User: The target is PqqD, coenzyme PQQ synthesis protein D from Cyanophyceae: MTSSLKLQIPDHIVYQDIDGELVLLDLNQGVYYGLKDVGKRCWELIAENHDRAGIIEAVAQEYDVSPELLISDLDALFADFTSKGLVTIAE
The starting binder is a nanobody: EVQLVESGGGLVQPGGSLRLSCAASGGTGSIKHMGWFRQAPGKEREFVAAIYVSSGGTAYADSVKGRFTISADNSKNTAYLQMNSLKPEDTAVYYCAKLGQTPYGDWGQGTLVTVSS

Computed backbone of the complex, before any changes:
């Protein structure tokens, strides 16, 4: 049983919903990213302080996806967010 | 509660320049992040530029890098967008916004920029 991972958004990351796309801005690095669909939903749940288990459960209930593919895809997404400095690991 | 007023839009020829201003008033606390977005006819609104007012940190959309410069005057709660080397594809309504850690920012009413010969 893996412990439940929790991610935090650093203070220098800001974001804005633009006609259904969430634009993330890292003004320390001068870069931006766009999120839609499941990626956007995951970001919103991270911002609402849900942990990994809670995010997977919420997305599984809201989207028609196989649980195995969902877990793999979401873990890849969390790793991508972390590697880009968009989130940090809390606990 | 925060009121944002854009100005400086207009008609300009390709290759020309315009400077947009966004003055913020009202609300509580200082404004930390301001940004510019635009919406061309028939297209979705897109990110243009943003600034972290206290540090001067900035980000730009790839389509405007090297041509547009965002700046801020902290004493006036105002952000500026200097637009140089304007192209017809820059034609849009330009909106300023107060940014934060919520998807719901405060928006201005927009100022129209038309780049046409």
């Amino acid at each position: 049983m893996t412990s439940s991972l929790k991610l935090q958004i650093p203070d220098h990351i800001v974001y804005q919903d633009i006609d259904g796309e969430l634009v993330l801005l890292d003004l320390n690095q001068g870069v931006y990213y766009g999120l839609k669909d499941v990626g956007k939903r995951c970001w919103e749940l991270i911002a609402e302080n849900h942990d990994r288990a809670g995010i997977i459960e919420a997305v599984a209930q809201e989207y028609d996806v196989s649980p195995e593919l969902l877990i793999s895809d979401l873990d890849a997404l969390f790793a991508d967010f972390t590697s880009k400095g968009l989130v940090t690991i809390a606990e | 509660e925060v009121q944002l007023v854009e100005s400086g839009g207009g008609l300009v020829q390709p290759g020309g320049s315009l400077r947009l201003s966004c003055a913020a008033s009202g609300g509580t606390g200082s404004i930390k992040h301001m940004g510019w977005f635009r919406q061309a006819p028939g297209k979705e609104r897109e990110f243009v530029a943003a600034i972290y007012v206290s540090s001067g940190g900035t980000a730009y959309a790839d389509s405007v890098k090297g041509r547009f410069t965002i700046s801020a005057d902290n004493s006036k709660n105002t952000a500026y967008l200097q637009m140089n080397s304007l192209k017809p594809e820059d034609t849009a309504v330009y909106y300023c916004a107060k940014l934060g850690q919520t998807p719901y920012g405060d928006w201005g009413q927009g100022t129209l920029v038309t780049v046409s010969s």
Where do they meet?

Advisor: Mainly along target strand residues V14 to I18, with V23, L25, L27 and Y32 nearby. The binder's CDR3 hydrogen-bonds to the strand's backbone, while CDR1, CDR2 and framework side chains cover the surrounding hydrophobic surface. Nanobody numbering is sequential. All structures and outcomes here are computed rather than measured.

User: With T58A, is the binder predicted to hold on any differently?

Advisor: Yes, it should hold on better, making this the working design. Either CDR2 residue only grazes target L27 and G30. Binder A50 gains target L25 and binder Y104 gains target D17, though binder W107 loses target I18, so the benefit may be indirect.

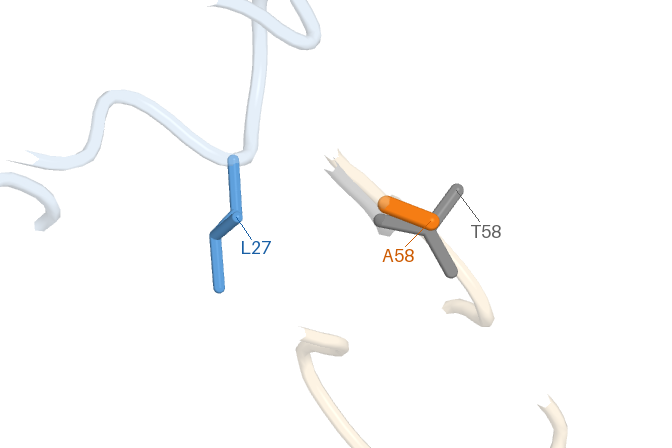
T58A near target L27, with the old side chain gray, the new one orange and target residues blue. Throughout, dashed lines are the polar contacts of just the one model drawn; only those that persist from model to model count as bonds in the text.

User: What does P103Q do to predicted binding?

Advisor: It weakens it, so proline stays. In CDR3, P103 rests against target Y15, and its backbone hydrogen-bonds to target Q16 and D17. Glutamine loses all this and only brushes Q16, perhaps because a polar side chain sits poorly here.

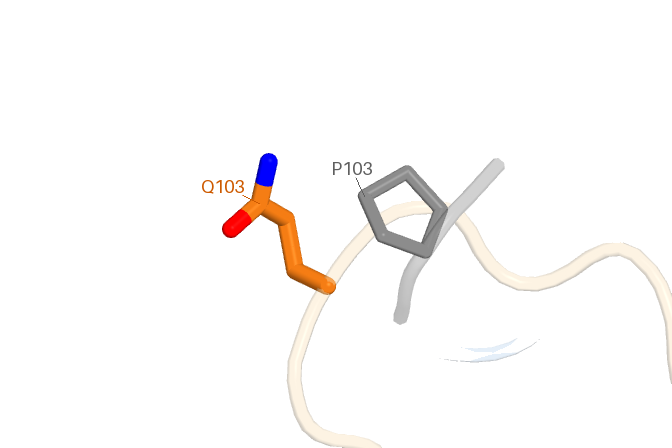
P103Q, with the old binder overlaid on the new pose.

User: How would you classify the effect of H33Y on predicted binding?

Advisor: Increased, and the mutation is kept. Both CDR1 rings lie against target V14 and L27. Tyrosine may fit that patch better, but the contacts show no difference.

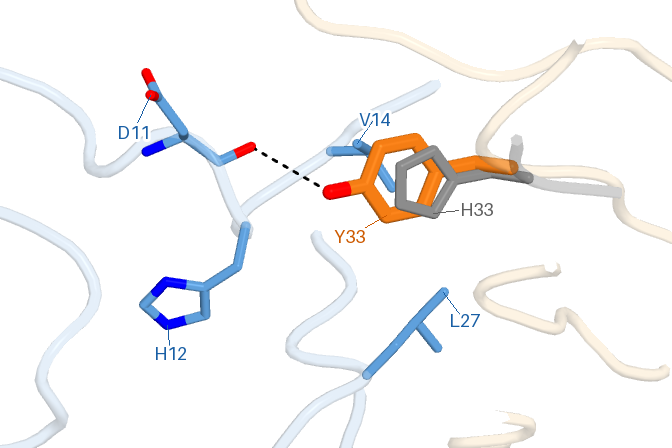
H33Y with target D11, H12, V14 and L27.

User: Is L99F a predicted gain, loss or neutral change?

Advisor: A loss, so leucine remains. This CDR3 residue touches target V14 and Q16, and phenylalanine adds Y15 and L25. Binder K98 gains a backbone hydrogen bond to target Q16, but binder P103 loses its own and binder F37 loses contact there. The ring probably crowds its neighbours.

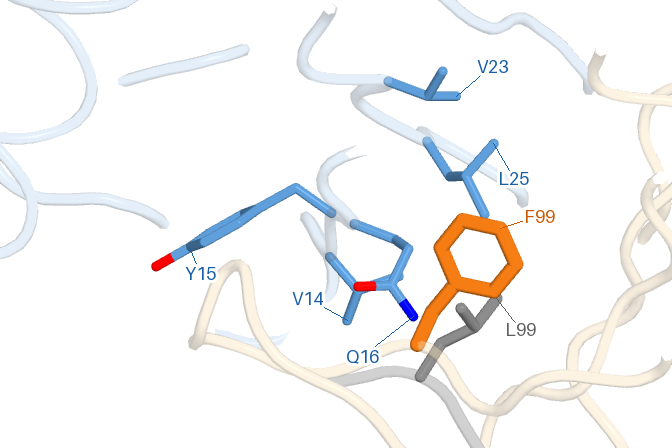
L99F with target V14, Y15, Q16, V23 and L25.

User: Would Y33E make a stronger or weaker binder?

Advisor: Weaker, by prediction, so tyrosine stays. Glutamate still reaches target V14 and L27, but its charge likely suits them poorly. Binder A50 and A59 also lose target L27 and V31, respectively.

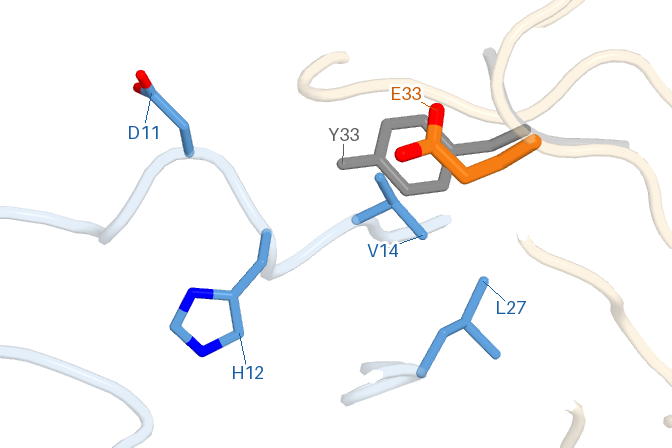
Y33E with target D11, H12, V14 and L27.

User: Does Y33W+Q101V change the predicted hold?

Advisor: Yes, it loosens greatly, and neither mutation is kept. No reliable pose emerges. Tryptophan adds bulk by target V14 and L27, and valine removes the CDR3 amide that hydrogen-bonds to the backbone of target P10 and I13. Either could be responsible.

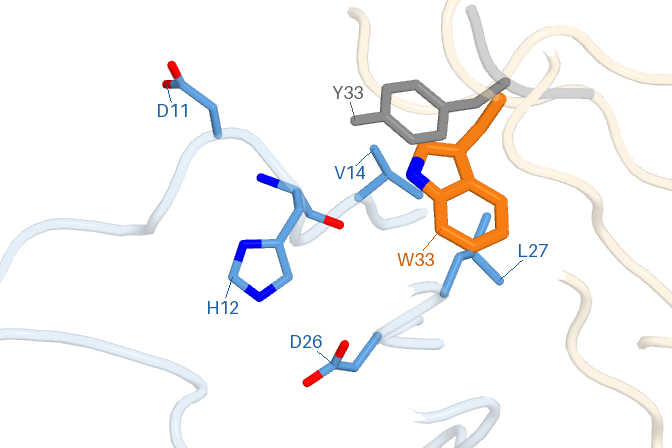
Y33W on the earlier pose, with target D11, H12, V14, D26 and L27.

User: What is Y33F expected to do to binding?

Advisor: Weaken it sharply, so it is dropped. The model cannot place this binder confidently. Only the hydroxyl is missing, which suggests it matters, although tyrosine's contacts with target V14 and L27 don't reveal why.

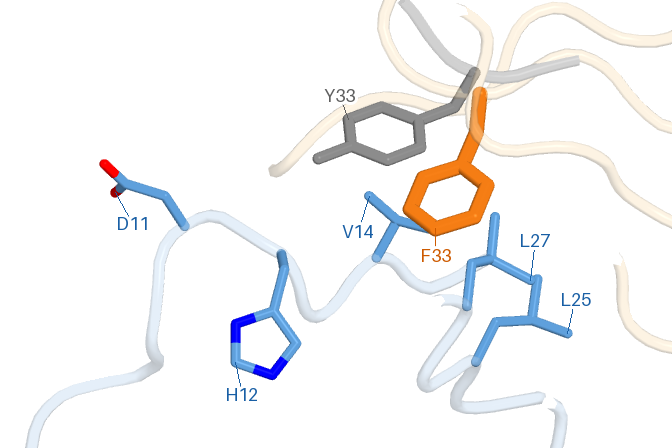
Y33F on the earlier pose, with target D11, H12, V14, L25 and L27.

User: With Y52S+G100S, is predicted binding increased, decreased or unchanged?

Advisor: Increased, and both join the working design. S52 in CDR2 still touches target L27, S100 in CDR3 keeps glycine's backbone hydrogen bond with target Y15, and binder Q101 gains target D11. Serine may steady CDR3, but neither mutation can be credited alone.

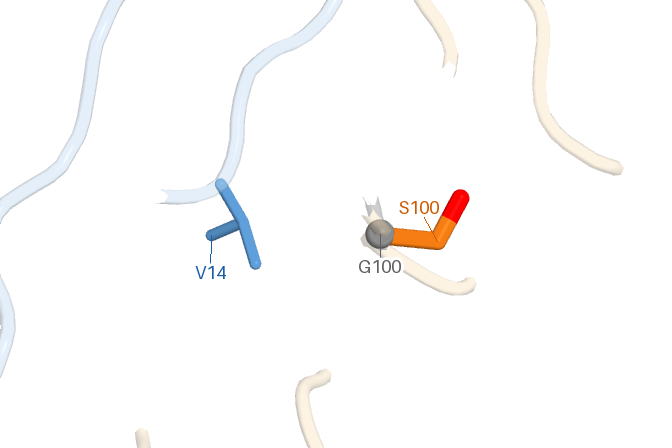
G100S beside target V14.

User: What label does S52R get for binding?

Advisor: A predicted loss, so serine stays. Arginine keeps target L27 and adds a hydrogen bond to target N28. However, binder A50, A59 and Q101 lose target L25, V31 and D11, respectively, which seems to outweigh the new bond.

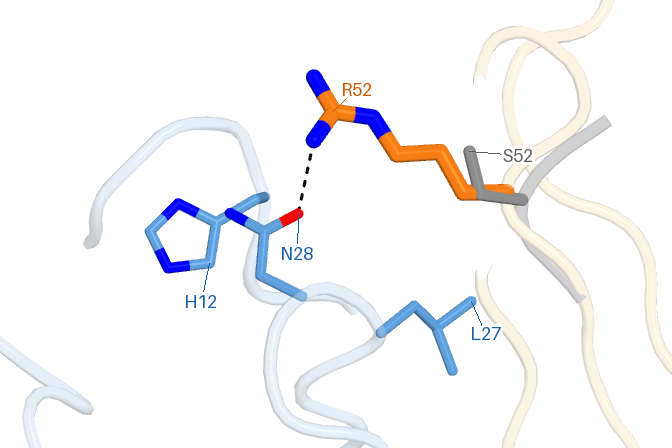
S52R with target H12, L27 and N28.

User: Would you call S52V stronger or weaker?

Advisor: Much weaker in the model, and it is discarded. Valine still meets target L27, but binder A50, A59 and L99 lose target L27, V31 and Q16, respectively. Its branching may disturb how the binder seats.

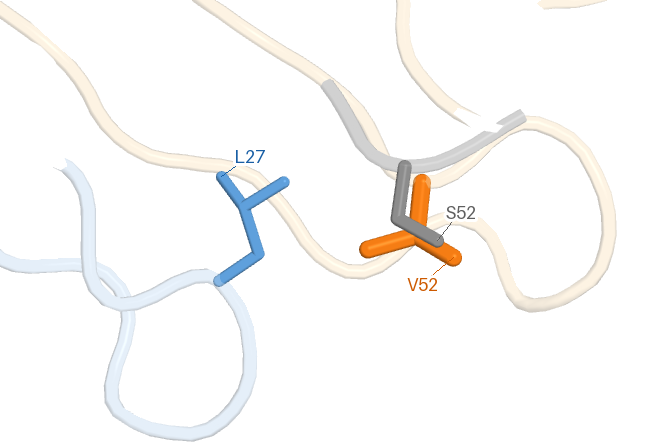
S52V beside target L27.

User: Does swapping in Q101G alter the grip?

Advisor: Yes, the predicted grip is far poorer, so glutamine stays. Its side chain hydrogen-bonds to the backbone of target P10 and I13 and lies against target D11 and Y15. Glycine leaves no dependable pose, suggesting that this side chain anchors CDR3.

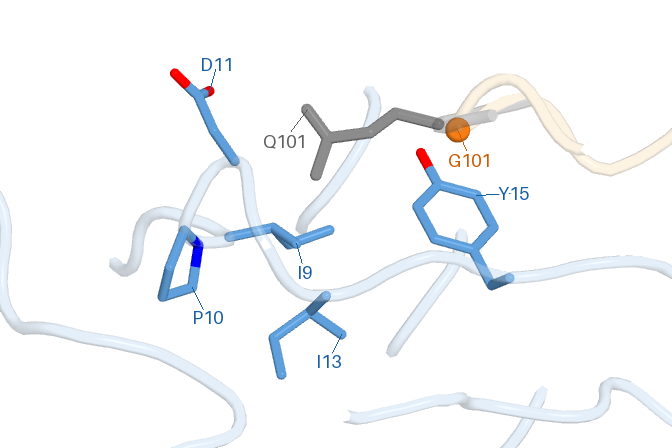
Q101G with target I9, P10, D11, I13 and Y15.

User: What does T102S+P103F do to binding?

Advisor: It is predicted to weaken it greatly, and both are set aside. Binder T102 only skims target Y15, while P103 pairs with the strand. The variant's placement is uncertain, so the cause could be phenylalanine's bulk, a looser loop with serine, or both.

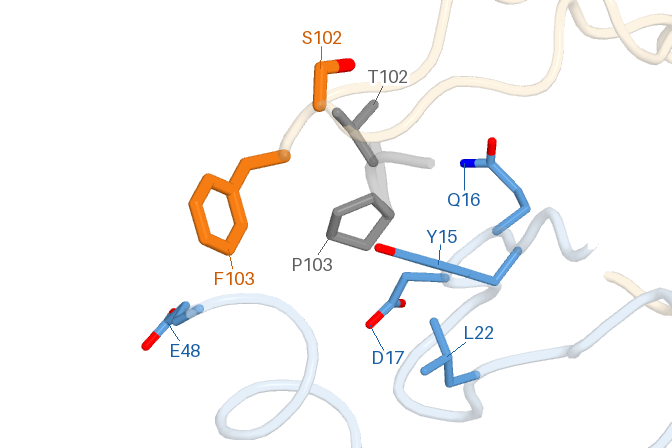
T102S+P103F on the earlier pose, with target Y15, Q16, D17, L22 and E48.

User: How would you classify predicted binding with P103L+Y104N?

Advisor: Increased, and the pair is carried forward. L103 preserves proline's backbone bonds and contact with target Y15, then reaches target L22 and helix residue E44. N104 gives up tyrosine's packing against target D17, and binder Q101 loses target D11. Leucine's longer hydrophobic reach plausibly helps, though its effect isn't isolated.

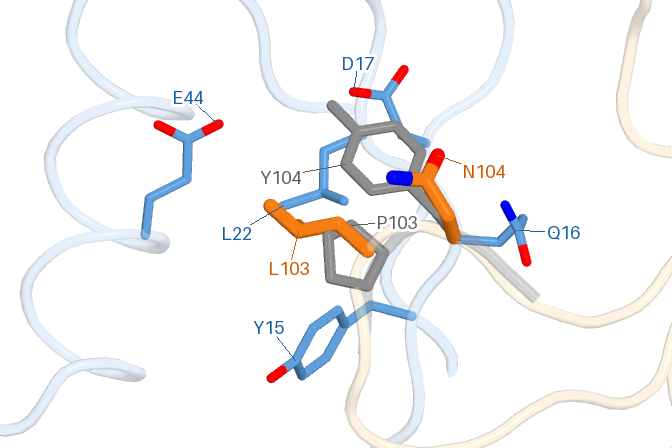
P103L+Y104N with target Y15, Q16, D17, L22 and E44.

User: Is L103V+N104F a gain, loss or neutral change?

Advisor: A large predicted loss, so the working design stands. No trustworthy pose results. Valine may fall short of target L22 and E44, and phenylalanine adds bulk where asparagine hardly meets target Q16 and D17, but their effects can't be separated.

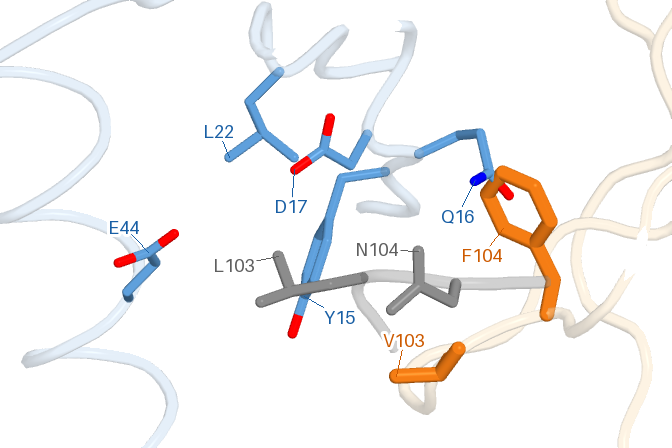
L103V+N104F on the earlier pose, with target Y15, Q16, D17, L22 and E44.

User: Would Y33T give a stronger or weaker binder?

Advisor: A weaker one, computationally, so tyrosine remains. Threonine keeps target V14 but seems too short for L27, and binder F37 loses target Q16. A hydroxyl alone apparently isn't enough.

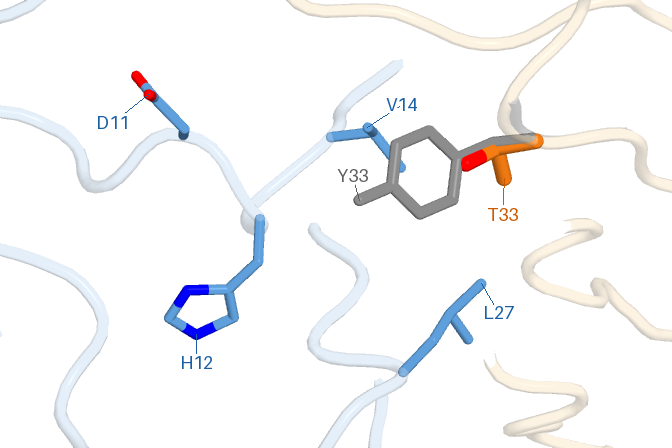
Y33T with target D11, H12, V14 and L27.

User: Does L99F change the hold of the present working design?

Advisor: Yes, it is predicted to lose much of its hold, and leucine stays. Phenylalanine now trades target V14 and Q16 for L25. Binder A50 and A59 lose target L27 and G30, and binder L103 loses its backbone bond to target Q16, again suggesting crowding.

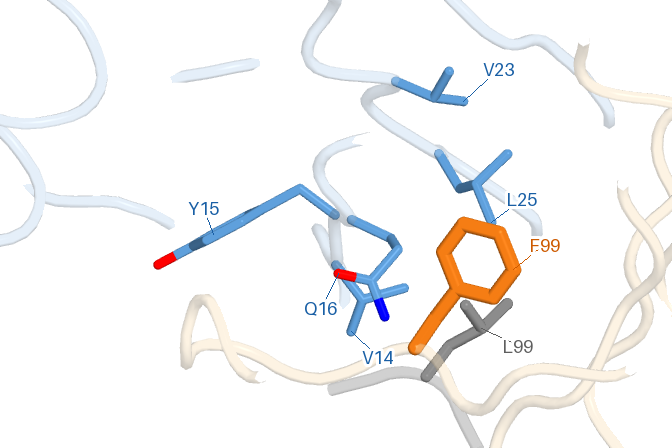
L99F with target V14, Y15, Q16, V23 and L25.

User: What does L99D+L103F do to predicted binding?

Advisor: It weakens it severely, and neither is retained. The pose is unresolved. Aspartate would bring charge beside target V14, and phenylalanine might overfill the space by target Y15 and L22, but neither can be singled out.

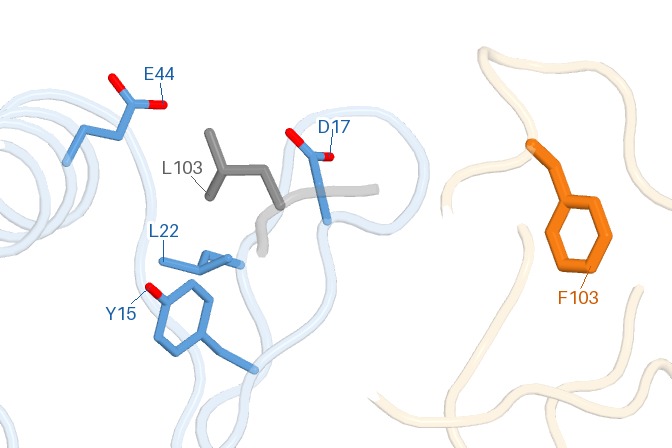
L103F on the earlier pose, with target Y15, D17, L22 and E44.

User: Does T102Y leave predicted binding increased, decreased or unchanged?

Advisor: Greatly decreased, so threonine stays. Both residues only skim target Y15, but binder G105 loses its backbone hydrogen bond to target Q16. The loop may shift, though the contacts hardly explain so large a drop.

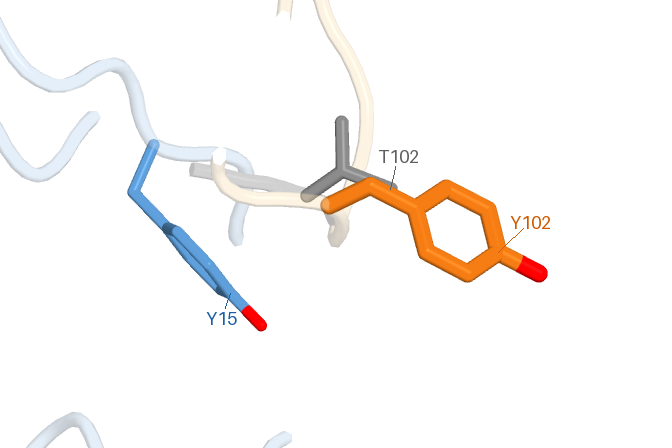
T102Y beside target Y15.

User: Which design is best overall?

Advisor: The one carrying H33Y+Y52S+T58A+G100S+P103L+Y104N, predicted to bind far better than the start, with a confidently modelled interface: EVQLVESGGGLVQPGGSLRLSCAASGGTGSIKYMGWFRQAPGKEREFVAAISVSSGGAAYADSVKGRFTISADNSKNTAYLQMNSLKPEDTAVYYCAKLSQTLNGDWGQGTLVTVSS

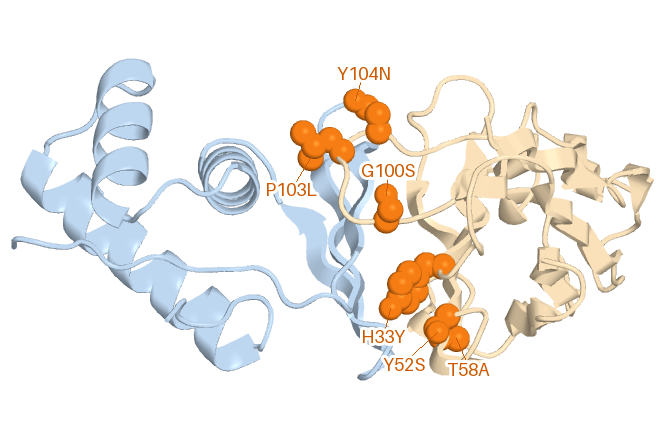
The final complex, with the target pale blue, the binder pale orange and changed side chains as orange spheres.

User: What does this target want from a binder?

Advisor: The predictions favor a CDR3 whose backbone at 100, 101, 103 and 105 hydrogen-bonds along target Y15 to D17. Binder Q101 adds an amide for the backbone of target P10 and I13. Leucine suits both 99, against target V14, and 103, against target Y15, L22 and E44.

Around that loop, they favor binder Y33 over target V14 and L27, and small CDR2 residues A50, S52, A58 and A59. Framework F37, R45 and W107 meet target Q16, I18 and D19, and binder F47 covers target V23, L25 and Y32, though no round varies these.

They disfavor aromatics at binder 99 and 102, glutamine at 103, arginine or valine at 52, removing the Q101 side chain, and replacing Y33, even with phenylalanine. An extra contact tends not to pay when it costs the surrounding packing or the bonds to the strand.